The target was a DUF732 domain-containing protein from Nocardia.

Target sequence: EAPERPQPVPTEAVPPADTSGLSAKDKRFLDELAKQGITPSTPDIALSIGAYVCQGTAAGASDQDLMTFVNAMAGSDPSFDPSKMPVEKAGQIYITTARATYCQ

Starting nanobody, numbered sequentially rather than by an antibody scheme: EVQLVESGGGVVQPGGSLRLSCVASRIISSNSIMAWYRQTPGNQRDWLATIISDSRTAYADSVKGRFTVSRDNAKNTVYLQMNSLRPEDTALYYCRDIFRGYWGQGTLVTVSS

Structure prediction before any mutation:
């Protein structure tokens, strides 16, 4: 199967898969999500959402374009309970938080 | 209310393939976002794949390239095609409608020689 590394990785300088090596920016993002009531059991899902929001924001994507993917990924976390928080609310928190912390 | 029933599990040799089905008791629209998970004893459920639309899917790194999620809205069914199975894929497999949060009973997949 094809290796993922022959292409230039846009964020090659920071490997996102190693949770033991979370950057200060990663931690700030996760900490702020926790203050808003989102504590993902899978930090990699949350960091992927953050990266997606930042890339989309830079490319001029609408909130509506971002919300579909963001909601899907936020709801995919096995610890997420839609009876406690609607998926759409979680998605908006991710977008707002990423823009305020992760995309800076 | 929606009930989800997983099926298609069984015993398969390493390197083999299996196709799981998840049938909903009510119509699944093309707007429904469905996901697959698995669970081994003593561990929490692991996310595997999410289908957002017919052309938009996401996968966990551990299954990327081997598993494919798809759906047939006419049959109210979501599928997980599992190829190149390994013994570590042995687990109870679940589907979920992420907006409603319901879990089914699961379908067991055993990969052993």
């Amino acid at each position: 199967e094809a290796p993922e590394r022959p292409q230039p990785v846009p964020t090659e300088a920071v490997p996102p898969a190693d949770t033991s090596g979370l950057s200060a920016k990663d931690k700030r993002f996760l900490d702020e999500l926790a203050k808003q009531g989102i504590t993902p059991s899978t930090p990699d899902i949350a960091l992927s959402i953050g990266a997606y929001v930042c890339q989309g924001t830079a490319a001029g994507a609408s909130d509506q374009d971002l919300m579909t993917f963001v909601n899907a990924m936020a709801g995919s976390d096995p610890s997420f309970d839609p009876s406690k928080m609607p998926v759409e609310k979680a998605g908006q928190i991710y977008i707002t938080t990423a823009r305020a912390t992760y995309c800076q | 209310e929606v009930q989800l029933v997983e099926s298609g599990g069984g015993v398969v040799q390493p390197g083999g393939s299996l196709r799981l089905s998840c049938v909903a008791s009510r119509i699944i629209s093309s707007n429904s976002i469905m996901a697959w998970y698995r669970q081994t004893p003593g561990n929490q459920r692991d996310w595997l794949a999410t289908i957002i639309s017919d052309s938009r899917t996401a996968y966990a790194d551990s299954v990327k390239g081997r598993f494919t999620v798809s759906r047939d809205n006419a049959k109210n069914t979501v599928y997980l095609q599992m190829n190149s199975l390994r013994p570590e894929d042995t687990a109870l497999y679940y589907c979920r409608d992420i907006f409603r949060g319901y879990w089914g009973q699961g379908t067991l997949v055993t990969v052993s020689s």

All structures and changes in binding described here were predicted by computation, and none was confirmed by measurement.

The first substitution, Thr50→Gln in the binder's CDR2, was predicted to hinder binding severely compared with the starting design, which served as the reference. Thr50 had formed a hydrogen bond to target Ser76, whereas the variant could not be placed reliably on the target. Glutamine can also form hydrogen bonds, but its polar group lies farther from the backbone and may have overshot so close a partner. Threonine was retained.

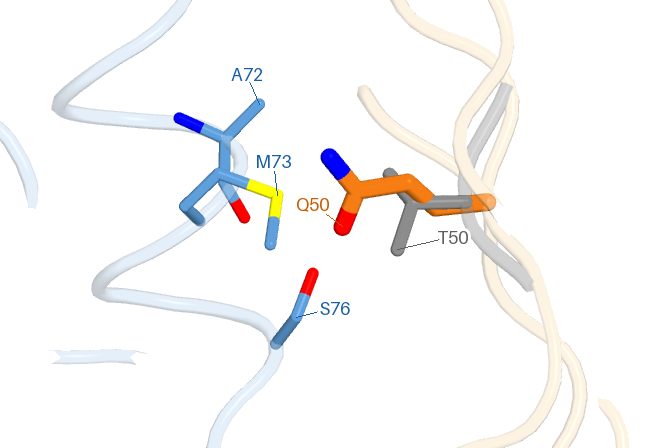
Thr50→Gln laid onto the earlier pose, with the old side chain in gray, the new one in orange, and target Ala72, Met73 and Ser76 in blue. Throughout, dashed lines are the polar contacts of just the one model drawn; the text follows the consensus of the predictions, so the two can differ.

The Ile98→Phe variant, altered in CDR3, was predicted to associate far less readily than the reference. Ile98 had rested against Ala72 and Gly75 in a target helix, and with phenylalanine no dependable binding mode emerged. Such small target residues let a binder come close to the helix backbone, probably leaving too little room for an aromatic ring. The reference stood.

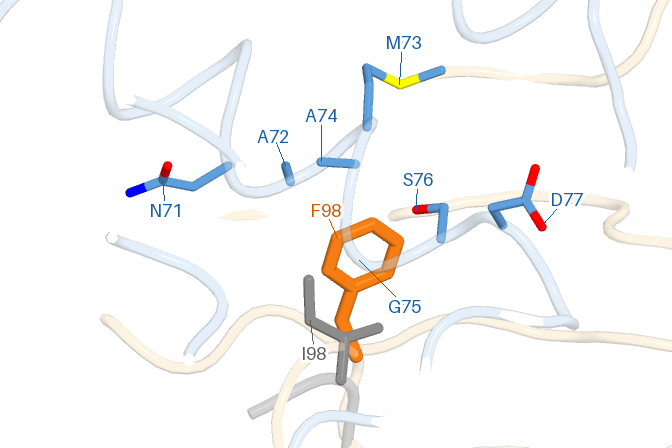
Ile98→Phe laid onto the earlier pose, beside target residues Asn71 through Asp77.

Together, Ile33→Val in CDR1 and Ile98→Val in CDR3 were computed to be favorable for binding. Each removed one carbon while preserving a branched, nonpolar side chain. Val33 kept the contact with target Ala72, and Val98 stayed against target Gly75 but left Ala72.

The binder also shifted. Its Ala58 reached target Phe69, and its Asp61 gained a backbone hydrogen bond with target Asp44, although this brought two negative charges close. Binder Trp47 lost contact with target Ser76, binder Arg56 left target Phe69, and binder Arg96 gave up its hydrogen bond to the backbone of target Phe80. The smaller side chains may have allowed a better overall seating, but neither could be credited alone. The double variant became the reference.

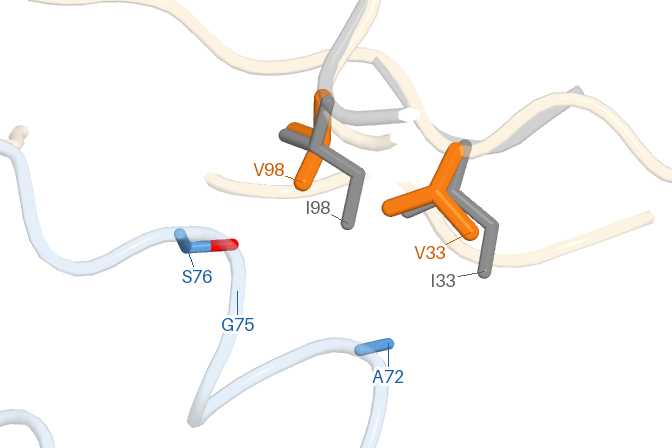
Ile33→Val and Ile98→Val near target Ala72, Gly75 and Ser76, with the old binder laid onto the new pose.

Binding was next evaluated for Arg96→Tyr in CDR3, which was predicted to hurt it badly. In the reference, Arg96 donated a hydrogen bond to the backbone of target Gly75; the variant had no well-defined position on the target. A rigid, neutral ring presumably could not reproduce the flexible reach and charged tip with which arginine meets a backbone carbonyl. Arginine stayed.

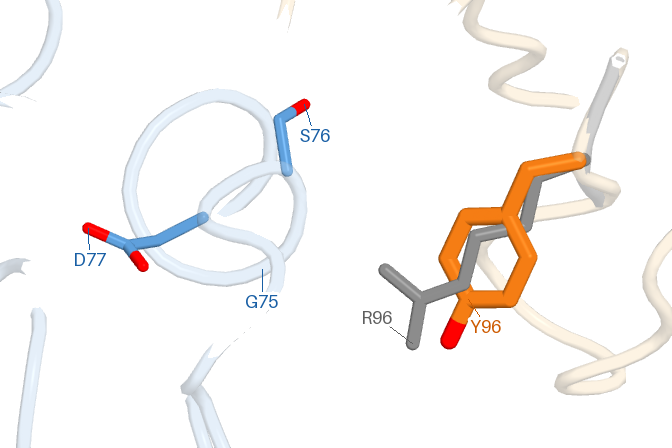
Arg96→Tyr superimposed on the earlier pose, with target Gly75, Ser76 and Asp77.

The CDR2 substitution Ile52→Leu left the binder better able to bind the target, according to the prediction. Ile52 had touched target Phe69 and Ala72, and leucine kept both while adding Thr68. The two side chains are equal in size, but leucine branches one carbon farther out, which apparently spread its methyl groups more effectively over the helix. Leu52 joined the two valines in the new reference.

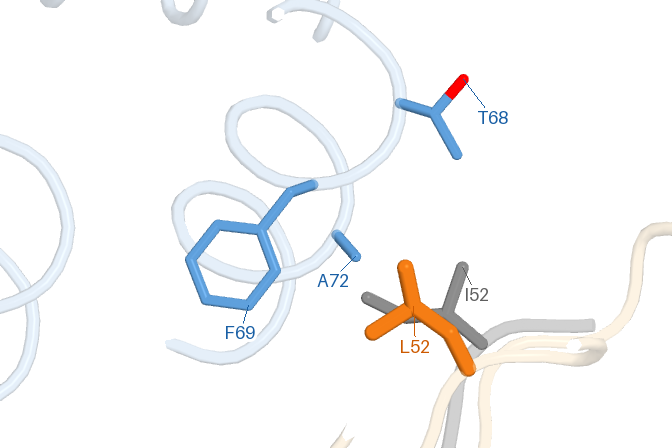
Ile52→Leu beside target Thr68, Phe69 and Ala72.

Once Leu52→Gln in CDR2 and Phe99→Ile in CDR3 were introduced, the modelled interaction weakened sharply. Gln52 still met target Phe69 and Ala72 but lost Thr68. Phe99 had lain against target Asn71, Ala72 and Val87, whereas Ile99 only grazed Pro82 and Val87. The binder moved, and its Asp61 lost the backbone hydrogen bond with target Asp44. A polar amide on a largely nonpolar patch and the removal of a broad ring were both plausible costs, which this variant alone could not separate. Neither substitution was kept.

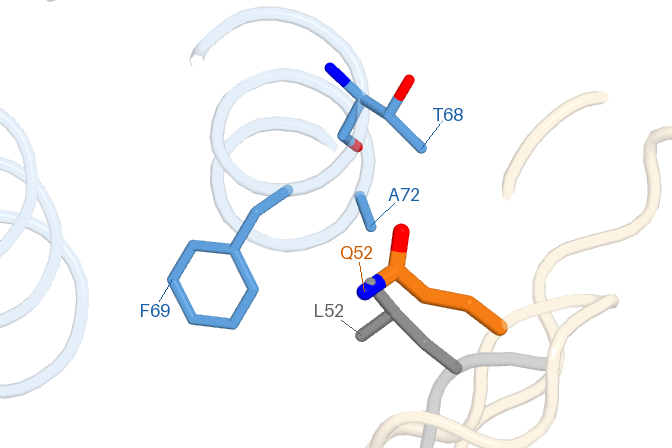
Leu52→Gln with target Thr68, Phe69 and Ala72.

For this binder, Ala58→Pro in CDR2 was predicted to be roughly binding-neutral. Ala58 touched target Met73 in the reference, and proline reached Phe69 as well. As the pose adjusted, binder Arg56 also met target Phe69, and binder Arg96 formed hydrogen bonds to the target backbone at Asp77 and Phe80. The backbone bond between binder Asp61 and target Asp44 was lost, so gains and losses may have cancelled. The reference kept alanine.

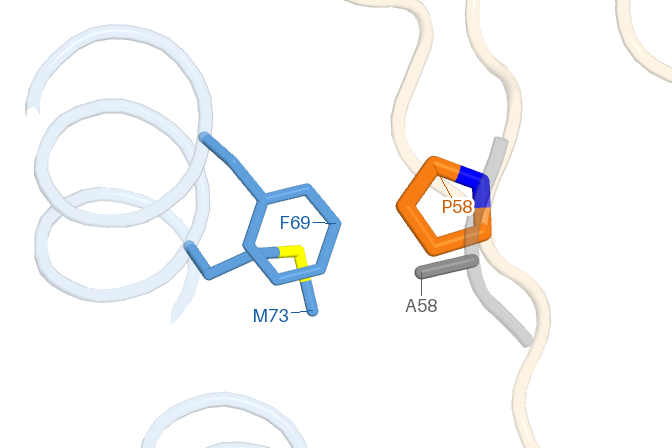
Ala58→Pro next to target Phe69 and Met73.

A variant combining Arg96→Tyr and Phe99→Met, both in CDR3, was computed to associate much less readily than the reference. It replaced both the hydrogen-bond donor to target Gly75 and the ring that covered target Asn71, Ala72 and Val87, and it yielded no trustworthy complex. Tyrosine at binder position 96 had already been damaging alone and could have accounted for the result, leaving the effect of methionine unknown. The pair was discarded.

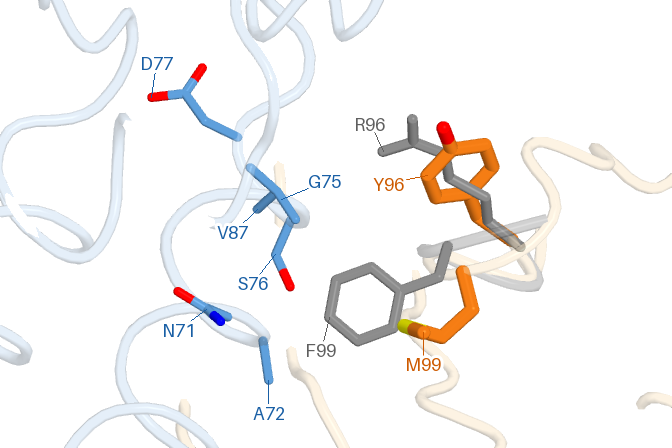
Arg96→Tyr and Phe99→Met laid onto the earlier pose, among target Asn71, Ala72, Gly75, Ser76, Asp77 and Val87.

The Arg56→Met substitution in CDR2 was predicted to leave the binder better able to engage the target. Arginine had formed a hydrogen bond to the target's Tyr52. With a shift in pose, methionine instead lay against both that tyrosine and target Phe69. Its flexible, sulfur-containing side chain suits aromatic rings and is cheaper to withdraw from water than a charged group, which probably outweighed the lost bond. Met56 was carried forward in the new reference.

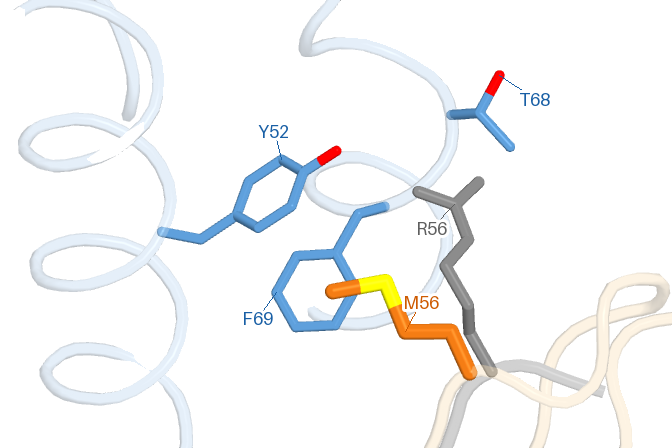
Arg56→Met beside target Tyr52, Thr68 and Phe69.

When binding was evaluated for Leu52→Ile with Phe99→Tyr, the pair neither helped nor hurt appreciably in the prediction. Ile52 kept target Phe69 and Ala72 but gave up Thr68, and binder Met56 lost contact with target Tyr52. Tyr99 preserved the ring's contacts with target Asn71, Ala72 and Val87 and added hydrogen bonds to the backbone of the first two. Since isoleucine had earlier been inferior to leucine, these bonds may have offset poorer packing, although tyrosine was not examined alone. The reference was unchanged.

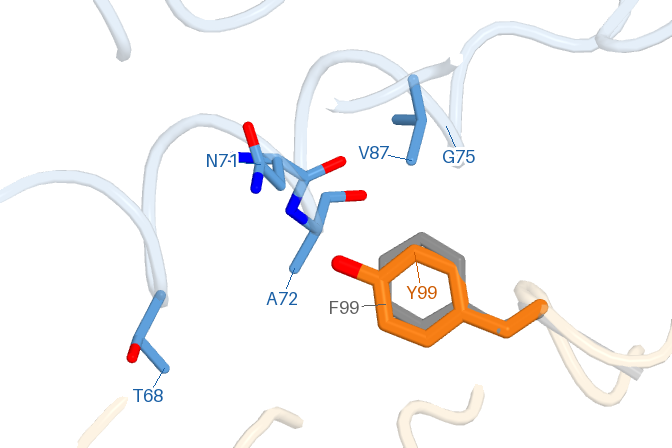
Phe99→Tyr with target Thr68, Asn71, Ala72, Gly75 and Val87.

With Arg96→Met and Phe99→Tyr together, the binder was expected to be far less able to bind the target. The hydrogen bond from binder position 96 to target Gly75 disappeared, and the binder settled differently. Met96 touched target Gln92, while Tyr99 left the patch that phenylalanine had occupied, meeting target Gln36 and making a backbone hydrogen bond with target Lys89. Binder Leu52 and Val98 lost their contacts with target Phe69 and Ser76, respectively. Because Tyr99 had been tolerated in the preceding pair, the loss of arginine was the likelier cause. Neither change was adopted.

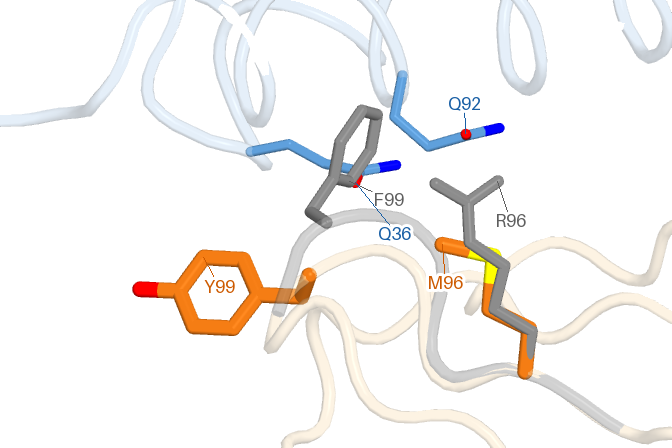
Arg96→Met and Phe99→Tyr near target Gln36 and Gln92, with the old binder laid onto the new pose.

Once Thr50→Leu was introduced in CDR2, the predicted interaction became much weaker. Leucine had no hydroxyl to continue the hydrogen bond to target Ser76, and no convincing arrangement of the complex was found. Polar glutamine and nonpolar leucine had now fared alike, suggesting that the site called for threonine's compact shape, its precisely placed hydroxyl, or both. Thr50 remained.

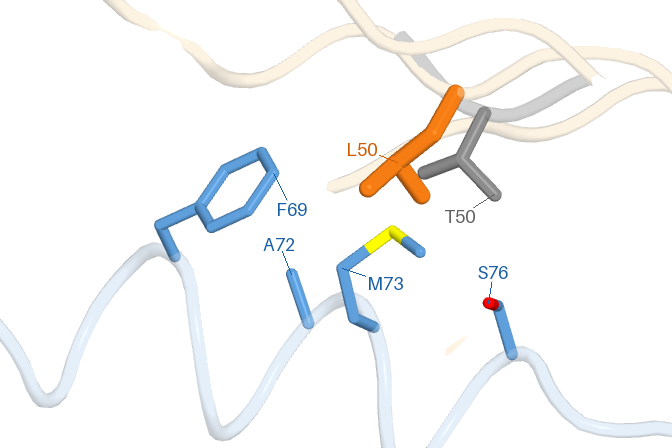
Thr50→Leu among target Phe69, Ala72, Met73 and Ser76.

For this binder, Arg96→Leu was computed to hinder binding greatly. The leucine side chain could not donate arginine's hydrogen bond to the backbone of target Gly75, and the variant's placement was uncertain. As with tyrosine and methionine, a largely hydrophobic residue seemed a poor replacement for a long, charged donor near the end of a helix, where carbonyl groups tend to be exposed. The reference kept Arg96.

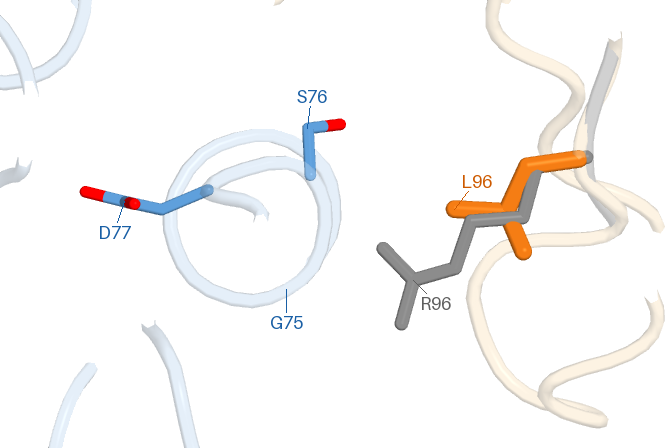
Arg96→Leu laid onto the earlier pose, beside target Gly75, Ser76 and Asp77.

The Leu52→Gly variant was predicted to associate less readily than the reference. Where leucine had spanned target Thr68, Phe69 and Ala72, glycine made only a glancing contact with Phe69. Removing the side chain probably left this patch uncovered and may also have loosened CDR2. The penalty was clear, though smaller than those at binder positions 50 and 96, and leucine was retained.

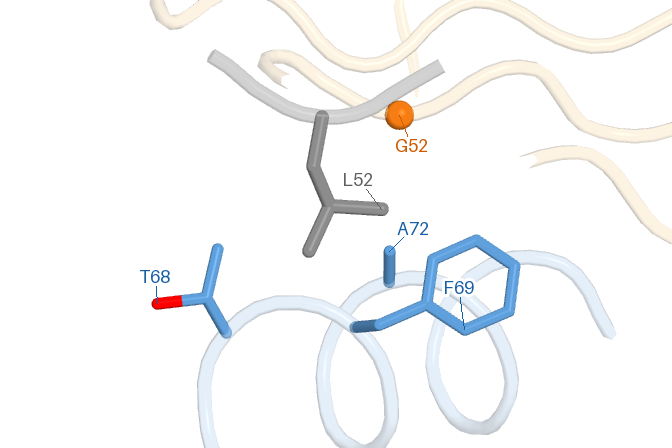
Leu52→Gly facing target Thr68, Phe69 and Ala72.

Ala58→Trp in CDR2 was modelled as strongly unfavorable for binding. Tryptophan touched target Phe69 and Met73, the same residues that alanine reached in the current reference, but the binder was displaced. Its Met56 lost target Tyr52, and its Asp61 lost both packing and the backbone hydrogen bond with target Asp44. Given that proline had been tolerated, the bulk of the indole most likely pried neighboring contacts apart. Alanine stayed.

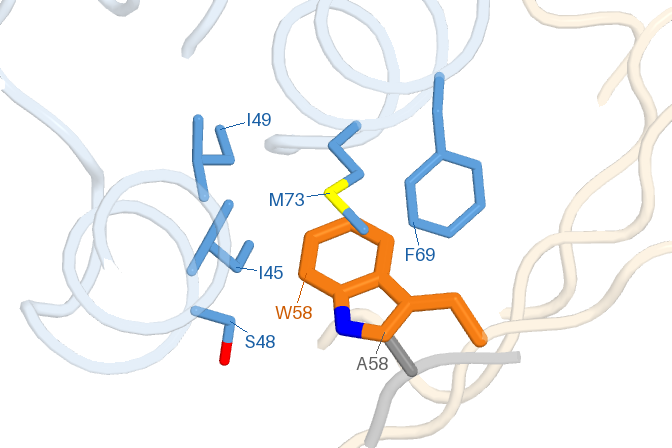
Ala58→Trp with target Ile45, Ser48, Ile49, Phe69 and Met73.

Binding was evaluated for Leu52→Tyr combined with Phe99→Met, which was predicted to hurt it severely. In the reference, leucine covered target Thr68, Phe69 and Ala72, and phenylalanine covered target Asn71, Ala72 and Val87. The variant gave no reliable structure from which to read new contacts. A tyrosine ring may have been too large for leucine's place against the helix, but a contribution from methionine could not be excluded. Both were set aside.

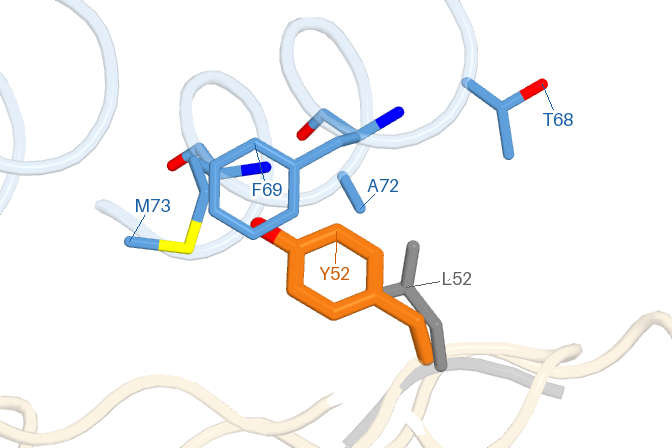
Binder Leu52→Tyr superimposed on the earlier pose, with target Thr68, Phe69, Ala72 and Met73.

The pairing of Leu52→Ile and Arg96→Pro was predicted to leave the binder far less able to bind. No credible docking arrangement remained. Isoleucine at binder position 52 had been compatible with a defined complex in earlier designs, so suspicion fell mainly on proline, which removed the hydrogen-bond donor to target Gly75 and may have distorted the base of CDR3. The reference was kept.

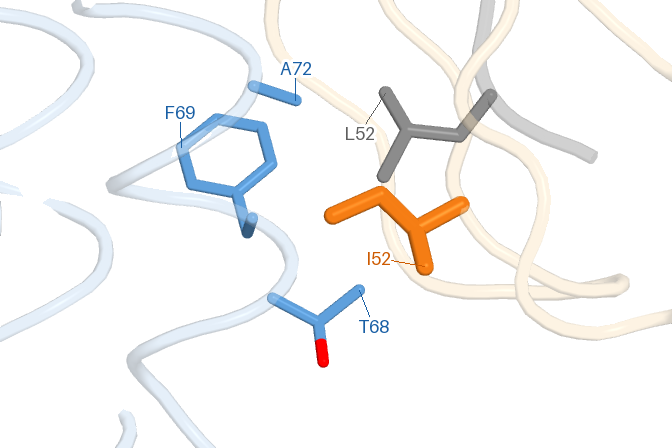
Leu52→Ile beside target Thr68, Phe69 and Ala72.

Once Phe99→Ile was introduced alone, the predicted interaction persisted essentially unaltered. Phenylalanine had touched target Asn71, Ala72 and Val87, whereas isoleucine made no consistent contact, so the contacts did not explain the outcome. The ring apparently contributed less than its position suggested. By inference, the earlier loss with Leu52→Gln and Phe99→Ile owed more to glutamine, although that variant still carried Arg56. Phe99 was retained.

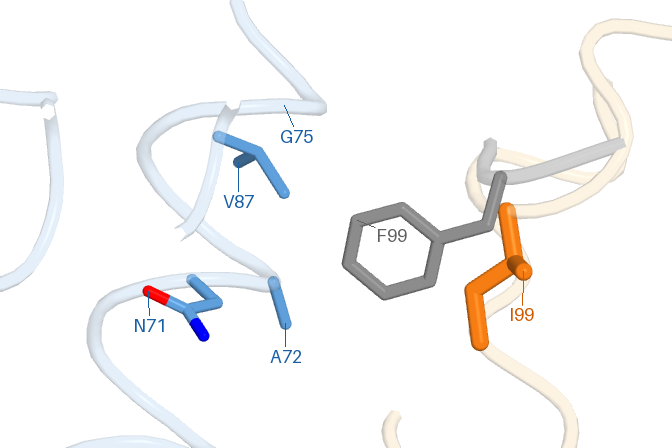
Phe99→Ile with target Asn71, Ala72, Gly75 and Val87.

The best design overall carried Ile33→Val, Ile52→Leu, Arg56→Met and Ile98→Val. It was predicted to bind far better than the starting nanobody, and its interface was modelled with confidence.

Final sequence: EVQLVESGGGVVQPGGSLRLSCVASRIISSNSVMAWYRQTPGNQRDWLATILSDSMTAYADSVKGRFTVSRDNAKNTVYLQMNSLRPEDTALYYCRDVFRGYWGQGTLVTVSS

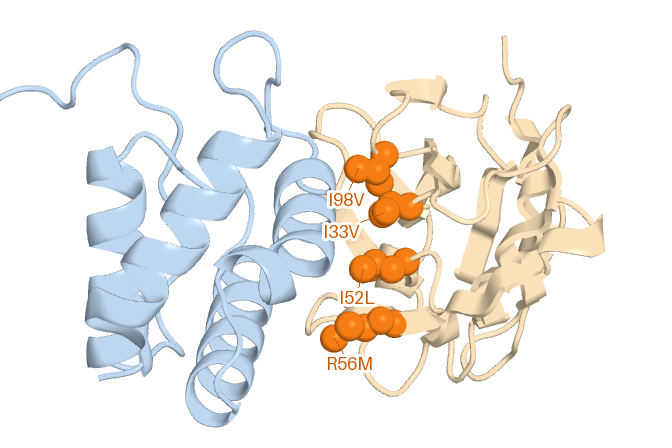
The whole final complex, with the target in pale blue, the binder in pale orange, and the side chains that differ from the start as orange spheres.

The predictions favored a binder that covered the target's helical surface from Thr68 to Ser76 with nonpolar side chains of modest size. Leucine at binder position 52 spanned target Thr68, Phe69 and Ala72, and methionine at binder position 56 met the rings of target Tyr52 and Phe69. Valines at binder positions 33 and 98, favored as a pair, fitted against target Ala72, Gly75 and Ser76, while binder position 58 accepted alanine or proline. Binder position 99 was more forgiving, tolerating isoleucine and, in one pairing, tyrosine. The framework supplied further contacts that were never varied: Tyr37 with target Ser76 and Pro78, Trp47 with target Ile45 and Met73, and Asp61 with target Asp44.

The predictions also favored keeping two polar binder residues, Thr50 for its hydrogen bond to target Ser76 and Arg96 for its bond to the target backbone at Gly75. Every variant that replaced either was computed to bind far worse. The other changes to avoid were large rings at binder positions 58 and 98, removal of the side chain at position 52 and, on the less certain evidence of paired substitutions, glutamine or tyrosine at that same position.